Biochemist: The starting design is an 86-residue minibinder: SNRKKMLYFLALFEVLLEDKRKALKVPELMRMIAEKNGVDSPRAKRLIAEAEELARRIIASDDAKEERKEALEKGKELLEVIYGNQ

Its target is a DUF4160 domain-containing protein: MSPIISTFFGIIVRLQFELVGKHHLPLVHAEYQEYEISIDFEGDVLAGTFPKKQLKVLQAWVELHKDELQANWKVYQEEGTWFKIDPIGKI

Computed backbone of the complex, before any changes:
């Protein structure tokens, strides 16, 4: 199961380490209530759906932490390790 | 694209301002986004300071609808400064 790297506003965010078709793509998988979505580090939806508000919140979080996501994905692929990234609204 | 980034961050500001306990996160994020984009102008500093003042008033009040609207507008103006090159 892919590691949880952040949780905010009822959204659970995981790094995805799976082959999607023929390509290894850097992406996050997110869950909110019964919804699931996969998006890339540019915030573009690759699969699934989210309610409009939660999608925009998730996309903002991805843009804010883009460099950390790229680093996290790299170490996950290279060494099987990962780290937590600050949620939106911490405090 | 820059317009897409503005829409993402504006939506986030709106969500944060709905919960007065998180209102101060908005000027903090405005500062972080400006810094990440190398924006350090007097106008950007004023917008951040005004948003901070509004956020403090939101926290201190049980009803701050106008302050939330004004804070959101300050956030929008800053995002236009950073990403608004149409």
């Amino acid at each position: 199961m892919s590691p949880i790297i952040s949780t905010f506003f009822g959204i659970i965010v995981r790094l995805q380490f799976e082959l999607v078709g023929k390509h290894h793509l850097p992406l996050v998988h997110a869950e909110y209530q019964e919804y699931e979505i996969s998006i890339d580090f540019e915030g573009d939806v690759l699969a699934g759906t989210f309610p409009k508000k939660q999608l925009k919140v998730l996309q903002a979080w991805v843009e804010l932490h883009k460099d950390e996501l790229q680093a996290n994905w790299k170490v996950y692929q290279e060494e099987g390790t990962w780290f937590k990234i600050d949620p939106i609204g911490k405090i | 694209s820059n317009r897409k980034k503005m829409l993402y961050f504006l939506a986030l500001f709106e969500v944060l301002l709905e919960d007065k306990r998180k209102a101060l996160k908005v000027p903090e994020l405005m500062r972080m986004i400006a810094e990440k984009n190398g924006v350090d102008s007097p106008r950007a500093k004023r917008l951040i300071a005004e948003a901070e003042e509004l956020a403090r008033r939101i926290i201190a009040s049980d009803d701050a609808k106008e302050e939330r609207k004004e804070a959101l507008e300050k956030g929008k103006e800053l995002l236009e400064v950073i990403y608004g090159n149409q």

How does the binder sit?

Structural biologist: Every structure and outcome here is predicted, with no measurements involved. The binder's first helix lies against the target's helical stretch from K53 to L64, with salt bridges flanking a hydrophobic middle. Its second helix reaches target L64 and the loop residue F9.

Biochemist: Binder L29, in the second helix, rests on target L64. Suppose someone swaps in V. Would that be an upgrade for binding?

Structural biologist: Yes, a predicted upgrade, and this design becomes the current lead. V29 has no consistent target partner, so the contacts don't explain the gain.

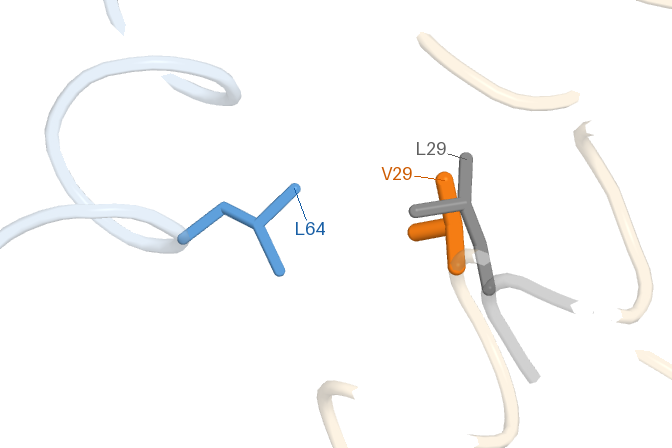
L to V at position 29 near target L64, with the old side chain gray, the new one orange and target residues blue. Dashes in these pictures mark polar contacts in a single prediction; some don't hold up in repeat predictions, and the text doesn't count them.

Biochemist: The binder's own F9, in the first helix, lies against target A60, E63 and L64. How does F to W stack up against the current lead?

Structural biologist: Far behind it in predicted binding. No reliable bound arrangement emerges. Perhaps the double ring is too bulky for that patch.

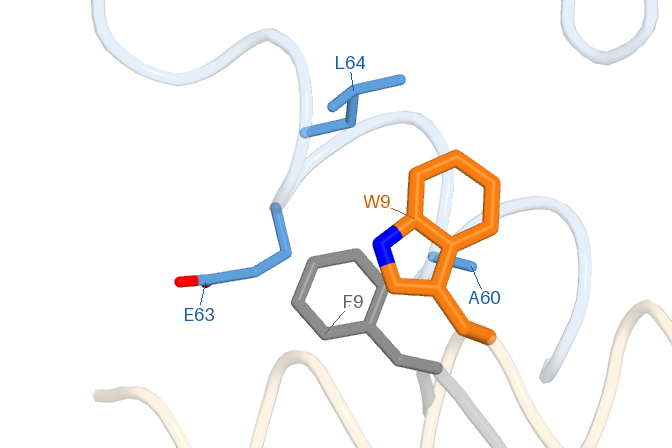
F to W at position 9, with target A60, E63 and L64.

Biochemist: Binder K4, early in the first helix, forms a salt bridge with target D44. Would K to Y be preferred for engaging the target?

Structural biologist: No, the current lead is predicted to bind far better. The variant can't be placed with confidence, possibly because it loses a positive charge facing an acidic loop.

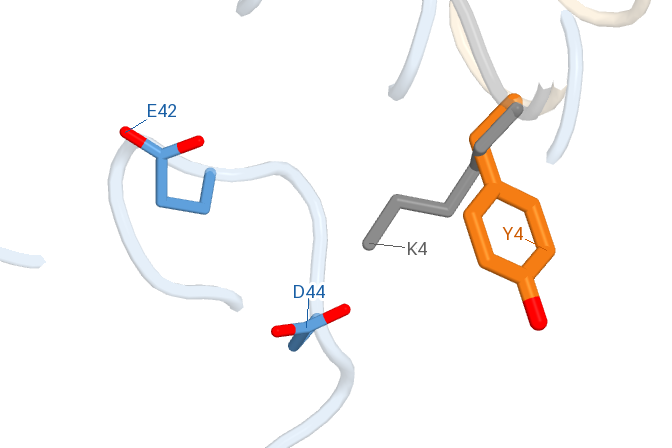
K to Y at position 4, laid onto the earlier design's pose, with target E42 and D44.

Biochemist: One turn along, binder Y8 touches target Q59 and A60. Is Y to F better, worse or the same for binding?

Structural biologist: Far worse, as modelled. Only a hydroxyl goes, yet the binder's placement becomes uncertain. That hydroxyl may help a large ring tolerate partly polar surroundings.

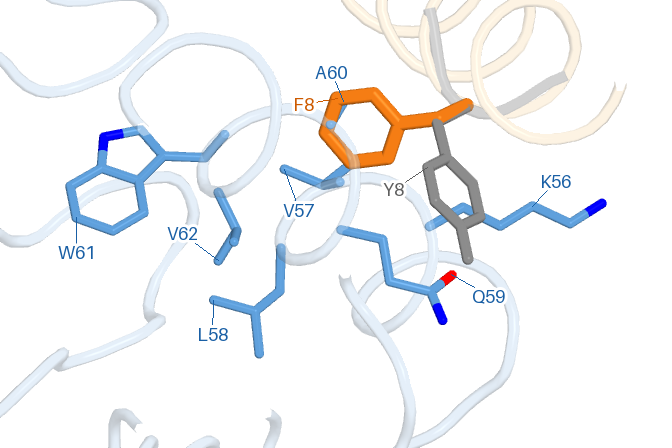
Y to F at position 8, laid onto the earlier design's pose, with target K56 through V62.

Biochemist: Does Y to T at position 8, replacing that same ring against Q59 and A60, bring about stronger binding?

Structural biologist: Yes, stronger binding is predicted, and T8 joins V29 in the current lead. T8 touches target A60, while target V57 now meets binder L12 instead of V15. Binder K5 also no longer sits near the like-charged target K66. A small polar side chain may let the helix settle more comfortably.

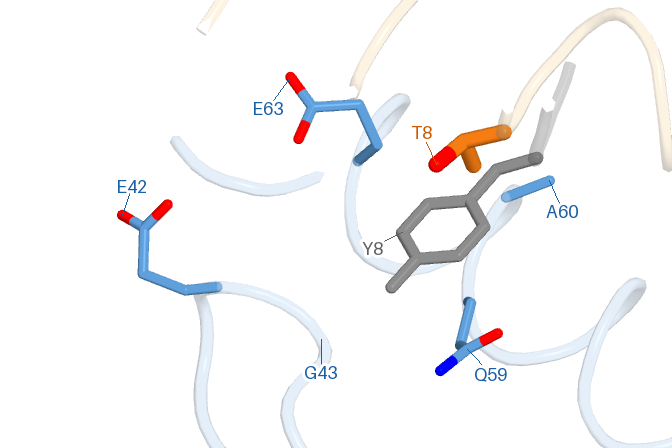
Y to T at position 8, with target E42, G43, Q59, A60 and E63.

Biochemist: Binder K22, in the second helix, leans on target F9. Would swapping in D be an upgrade?

Structural biologist: Yes, a computed upgrade, and it carries forward. D22 forms a salt bridge with target K53, which loses its bridge to binder E18, and binder V29 and M32 gain contact with target I88. The new charge pair plausibly draws the second helix in.

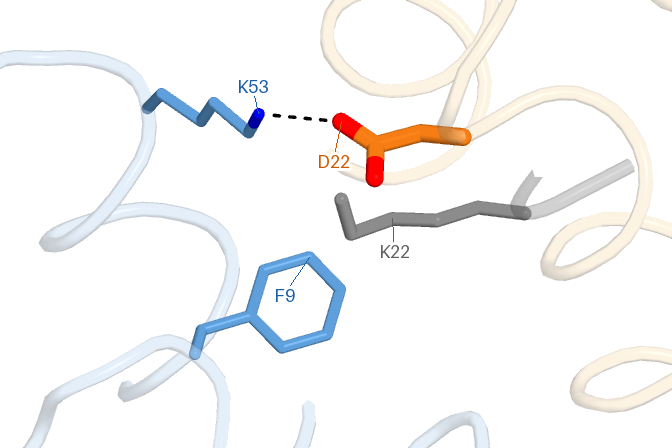
K to D at position 22, with target F9 and K53.

Biochemist: Further along that helix, binder I33 only grazes target L64. How does I to S compare with the current lead?

Structural biologist: It falls behind in the predictions. S33 grazes L64 too, so the contacts offer little explanation. Serine may support the binder's own helix and packing less well.

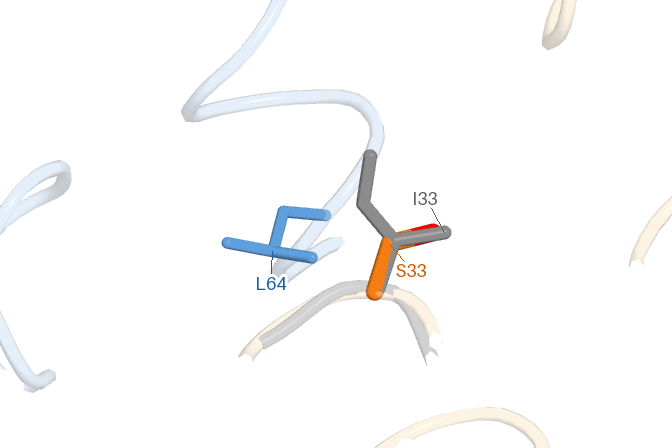
I to S at position 33, with target L64.

Biochemist: Binder K25, also in the second helix, lies against target F9. Would K to Y be preferred?

Structural biologist: No; neither design is expected to bind better. Y25 keeps target F9 and adds G89 and I91, but touching more surface brings no evident benefit. K25 stays.

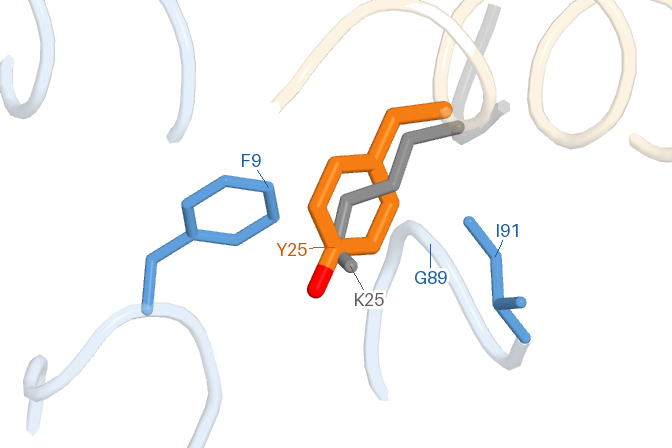
K to Y at position 25, with target F9, G89 and I91.

Biochemist: Binder L12, in the first helix, nestles against target V57 and A60. Is L to I better, worse or the same?

Structural biologist: Worse, by prediction, although I12 keeps both partners and adds target I88. Branching next to the backbone may fit this spot, or this helix, less well.

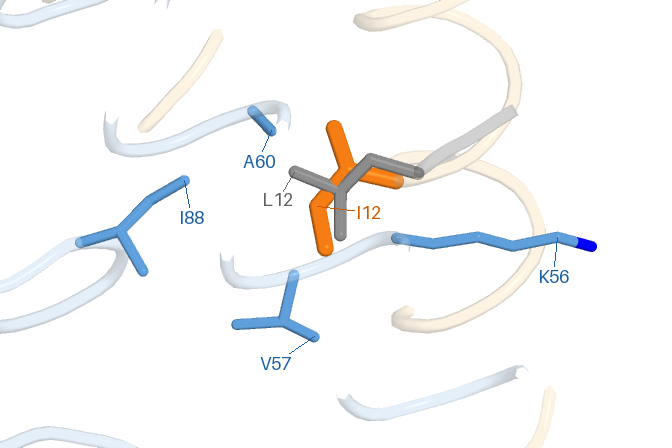
L to I at position 12, with target K56, V57, A60 and I88.

Biochemist: Binder V29 now touches target I88. Does the reverse mutation, V to L, strengthen binding?

Structural biologist: No, modelled binding weakens. L29 still touches I88. Elsewhere, binder K5 gains a salt bridge with target E63, and target K56 meets binder L12 instead of V15. Leucine's shape may nudge the binder into a less favorable seating.

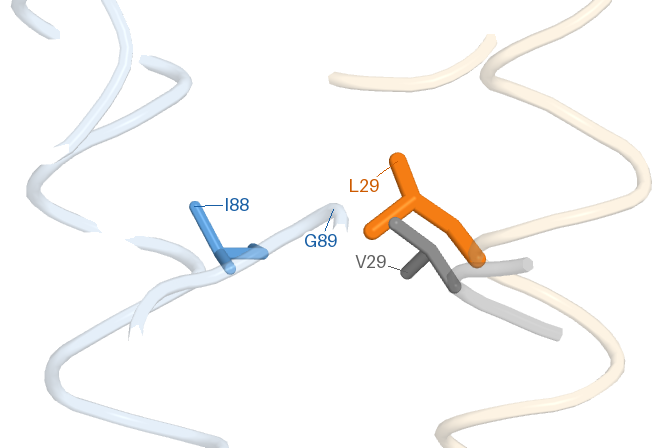
V to L at position 29, with target I88 and G89.

Biochemist: Binder L24, in the second helix, makes no lasting contact with the target. Suppose it becomes R. Is that an upgrade?

Structural biologist: No, the prediction is more of a wash. R24 finds no regular partner either, so its charge probably contributes little.

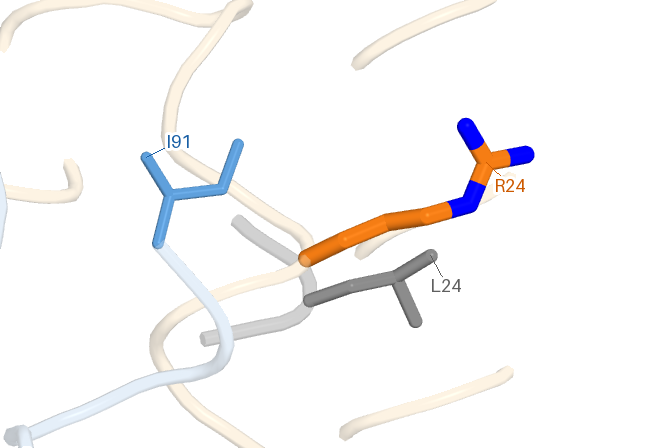
L to R at position 24, with target I91.

Biochemist: And how does L to G at that same unengaged position stack up?

Structural biologist: Roughly level with the current lead in computed binding. G24 also stays out of the interface, suggesting that this side chain matters little. L24 remains.

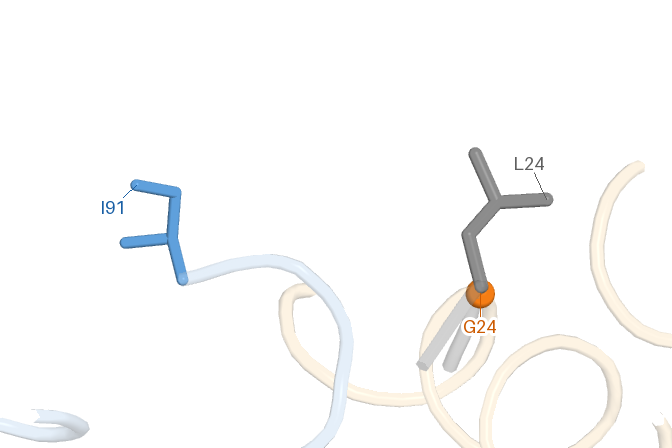
L to G at position 24, with target I91.

Biochemist: Back to binder F9, against target A60, E63 and L64. Would F to H be preferred?

Structural biologist: No, the current lead is predicted to bind better. H9 keeps A60 and hydrogen-bonds to E63 but loses L64. The polar bond apparently doesn't repay the lost hydrophobic packing.

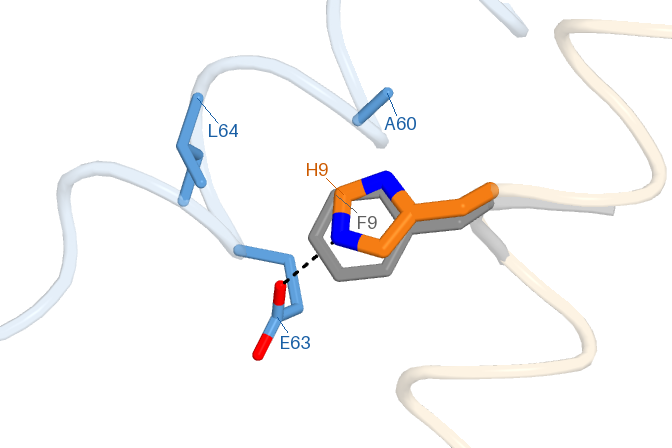
F to H at position 9, with target A60, E63 and L64.

Biochemist: In the current lead, binder T8 contacts target Q59 and A60. Is T to F better, worse or the same?

Structural biologist: Worse, as computed. F8 touches target Q59 and E63 but leaves A60, while binder K5 gains a salt bridge with E63. The bulky nonpolar ring may keep the helix from sitting snugly.

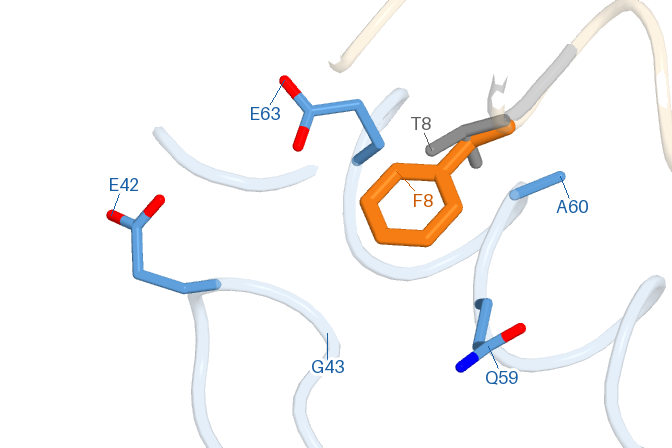
T to F at position 8, with target E42, G43, Q59, A60 and E63.

Biochemist: Does V to I at position 29, where the binder meets target I88, bring about stronger binding?

Structural biologist: No; predicted binding matches the current lead, so V29 stays. I29 keeps I88 and adds target G89. Valine and isoleucine both branch next to the backbone, unlike leucine, so shape may matter more than size here.

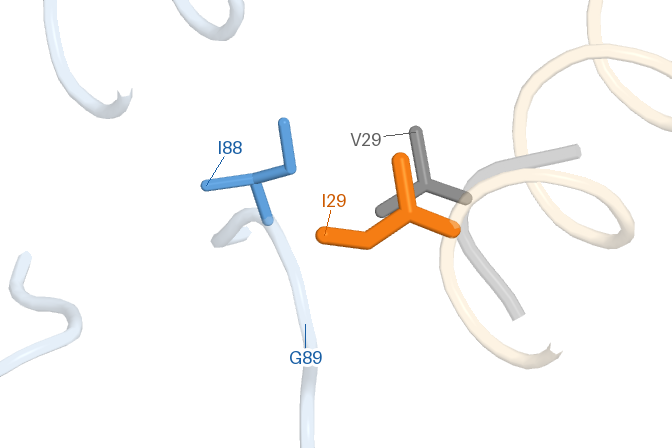
V to I at position 29, with target I88 and G89.

Biochemist: Suppose binder F9, on target A60, E63 and L64, becomes Y. Would that be an upgrade?

Structural biologist: No, it's predicted to be a wash, and phenylalanine stays. Y9 keeps A60 and E63 and trades packing against L64 for a hydrogen bond to its backbone. The shared six-membered ring probably preserves the fit.

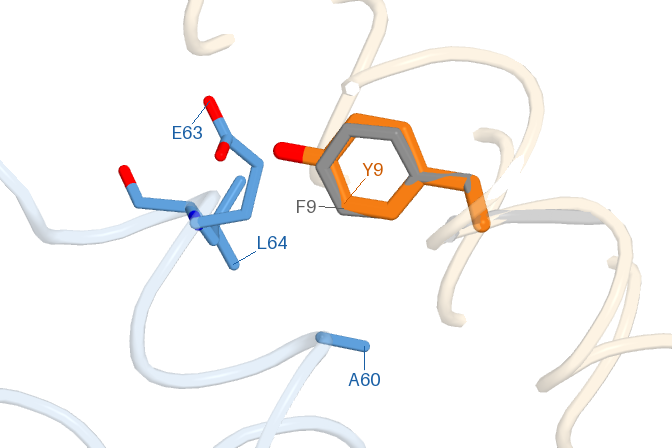
F to Y at position 9, with target A60, E63 and L64.

Biochemist: Which design comes out best overall?

Structural biologist: The one combining Y to T at position 8, K to D at position 22 and L to V at position 29. Its interface is confidently modelled, and its predicted binding is far better than the start's. Its sequence is: SNRKKMLTFLALFEVLLEDKRDALKVPEVMRMIAEKNGVDSPRAKRLIAEAEELARRIIASDDAKEERKEALEKGKELLEVIYGNQ

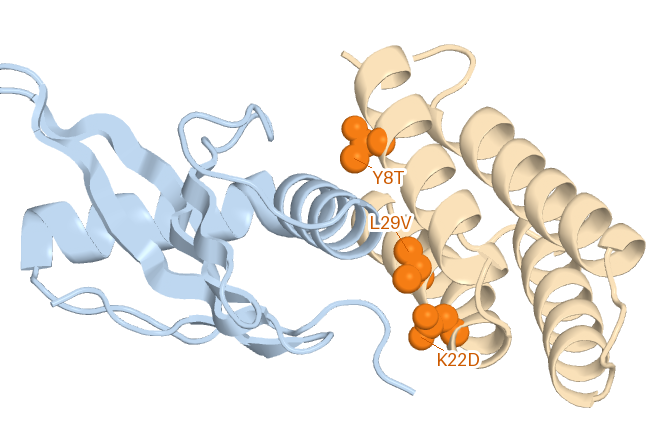
The whole final complex, with the target pale blue, the binder pale orange and side chains that differ from the start as orange spheres.

Biochemist: So what does this target want from a binder?

Structural biologist: The predictions favor a hydrophobic center on the first helix: phenylalanine or tyrosine at position 9 against target A60, E63 and L64, and leucine at 12 against V57 and A60. Beside them, position 8 does best with small, polar threonine. On the second helix, valine or isoleucine at 29 suits target I88.

At the edges, they favor complementary charges. Aspartate at binder position 22 pairs with target K53, and lysine at 4 faces the acidic loop, where in the final design it hydrogen-bonds to the backbone of target E42. Binder positions 24 and 25 tolerate the mutations tried.

They argue against aromatic rings at 8, especially phenylalanine, as well as tryptophan or histidine at 9, tyrosine at 4, isoleucine at 12, leucine at 29 and serine at 33. Extra contacts alone don't guarantee better predicted binding.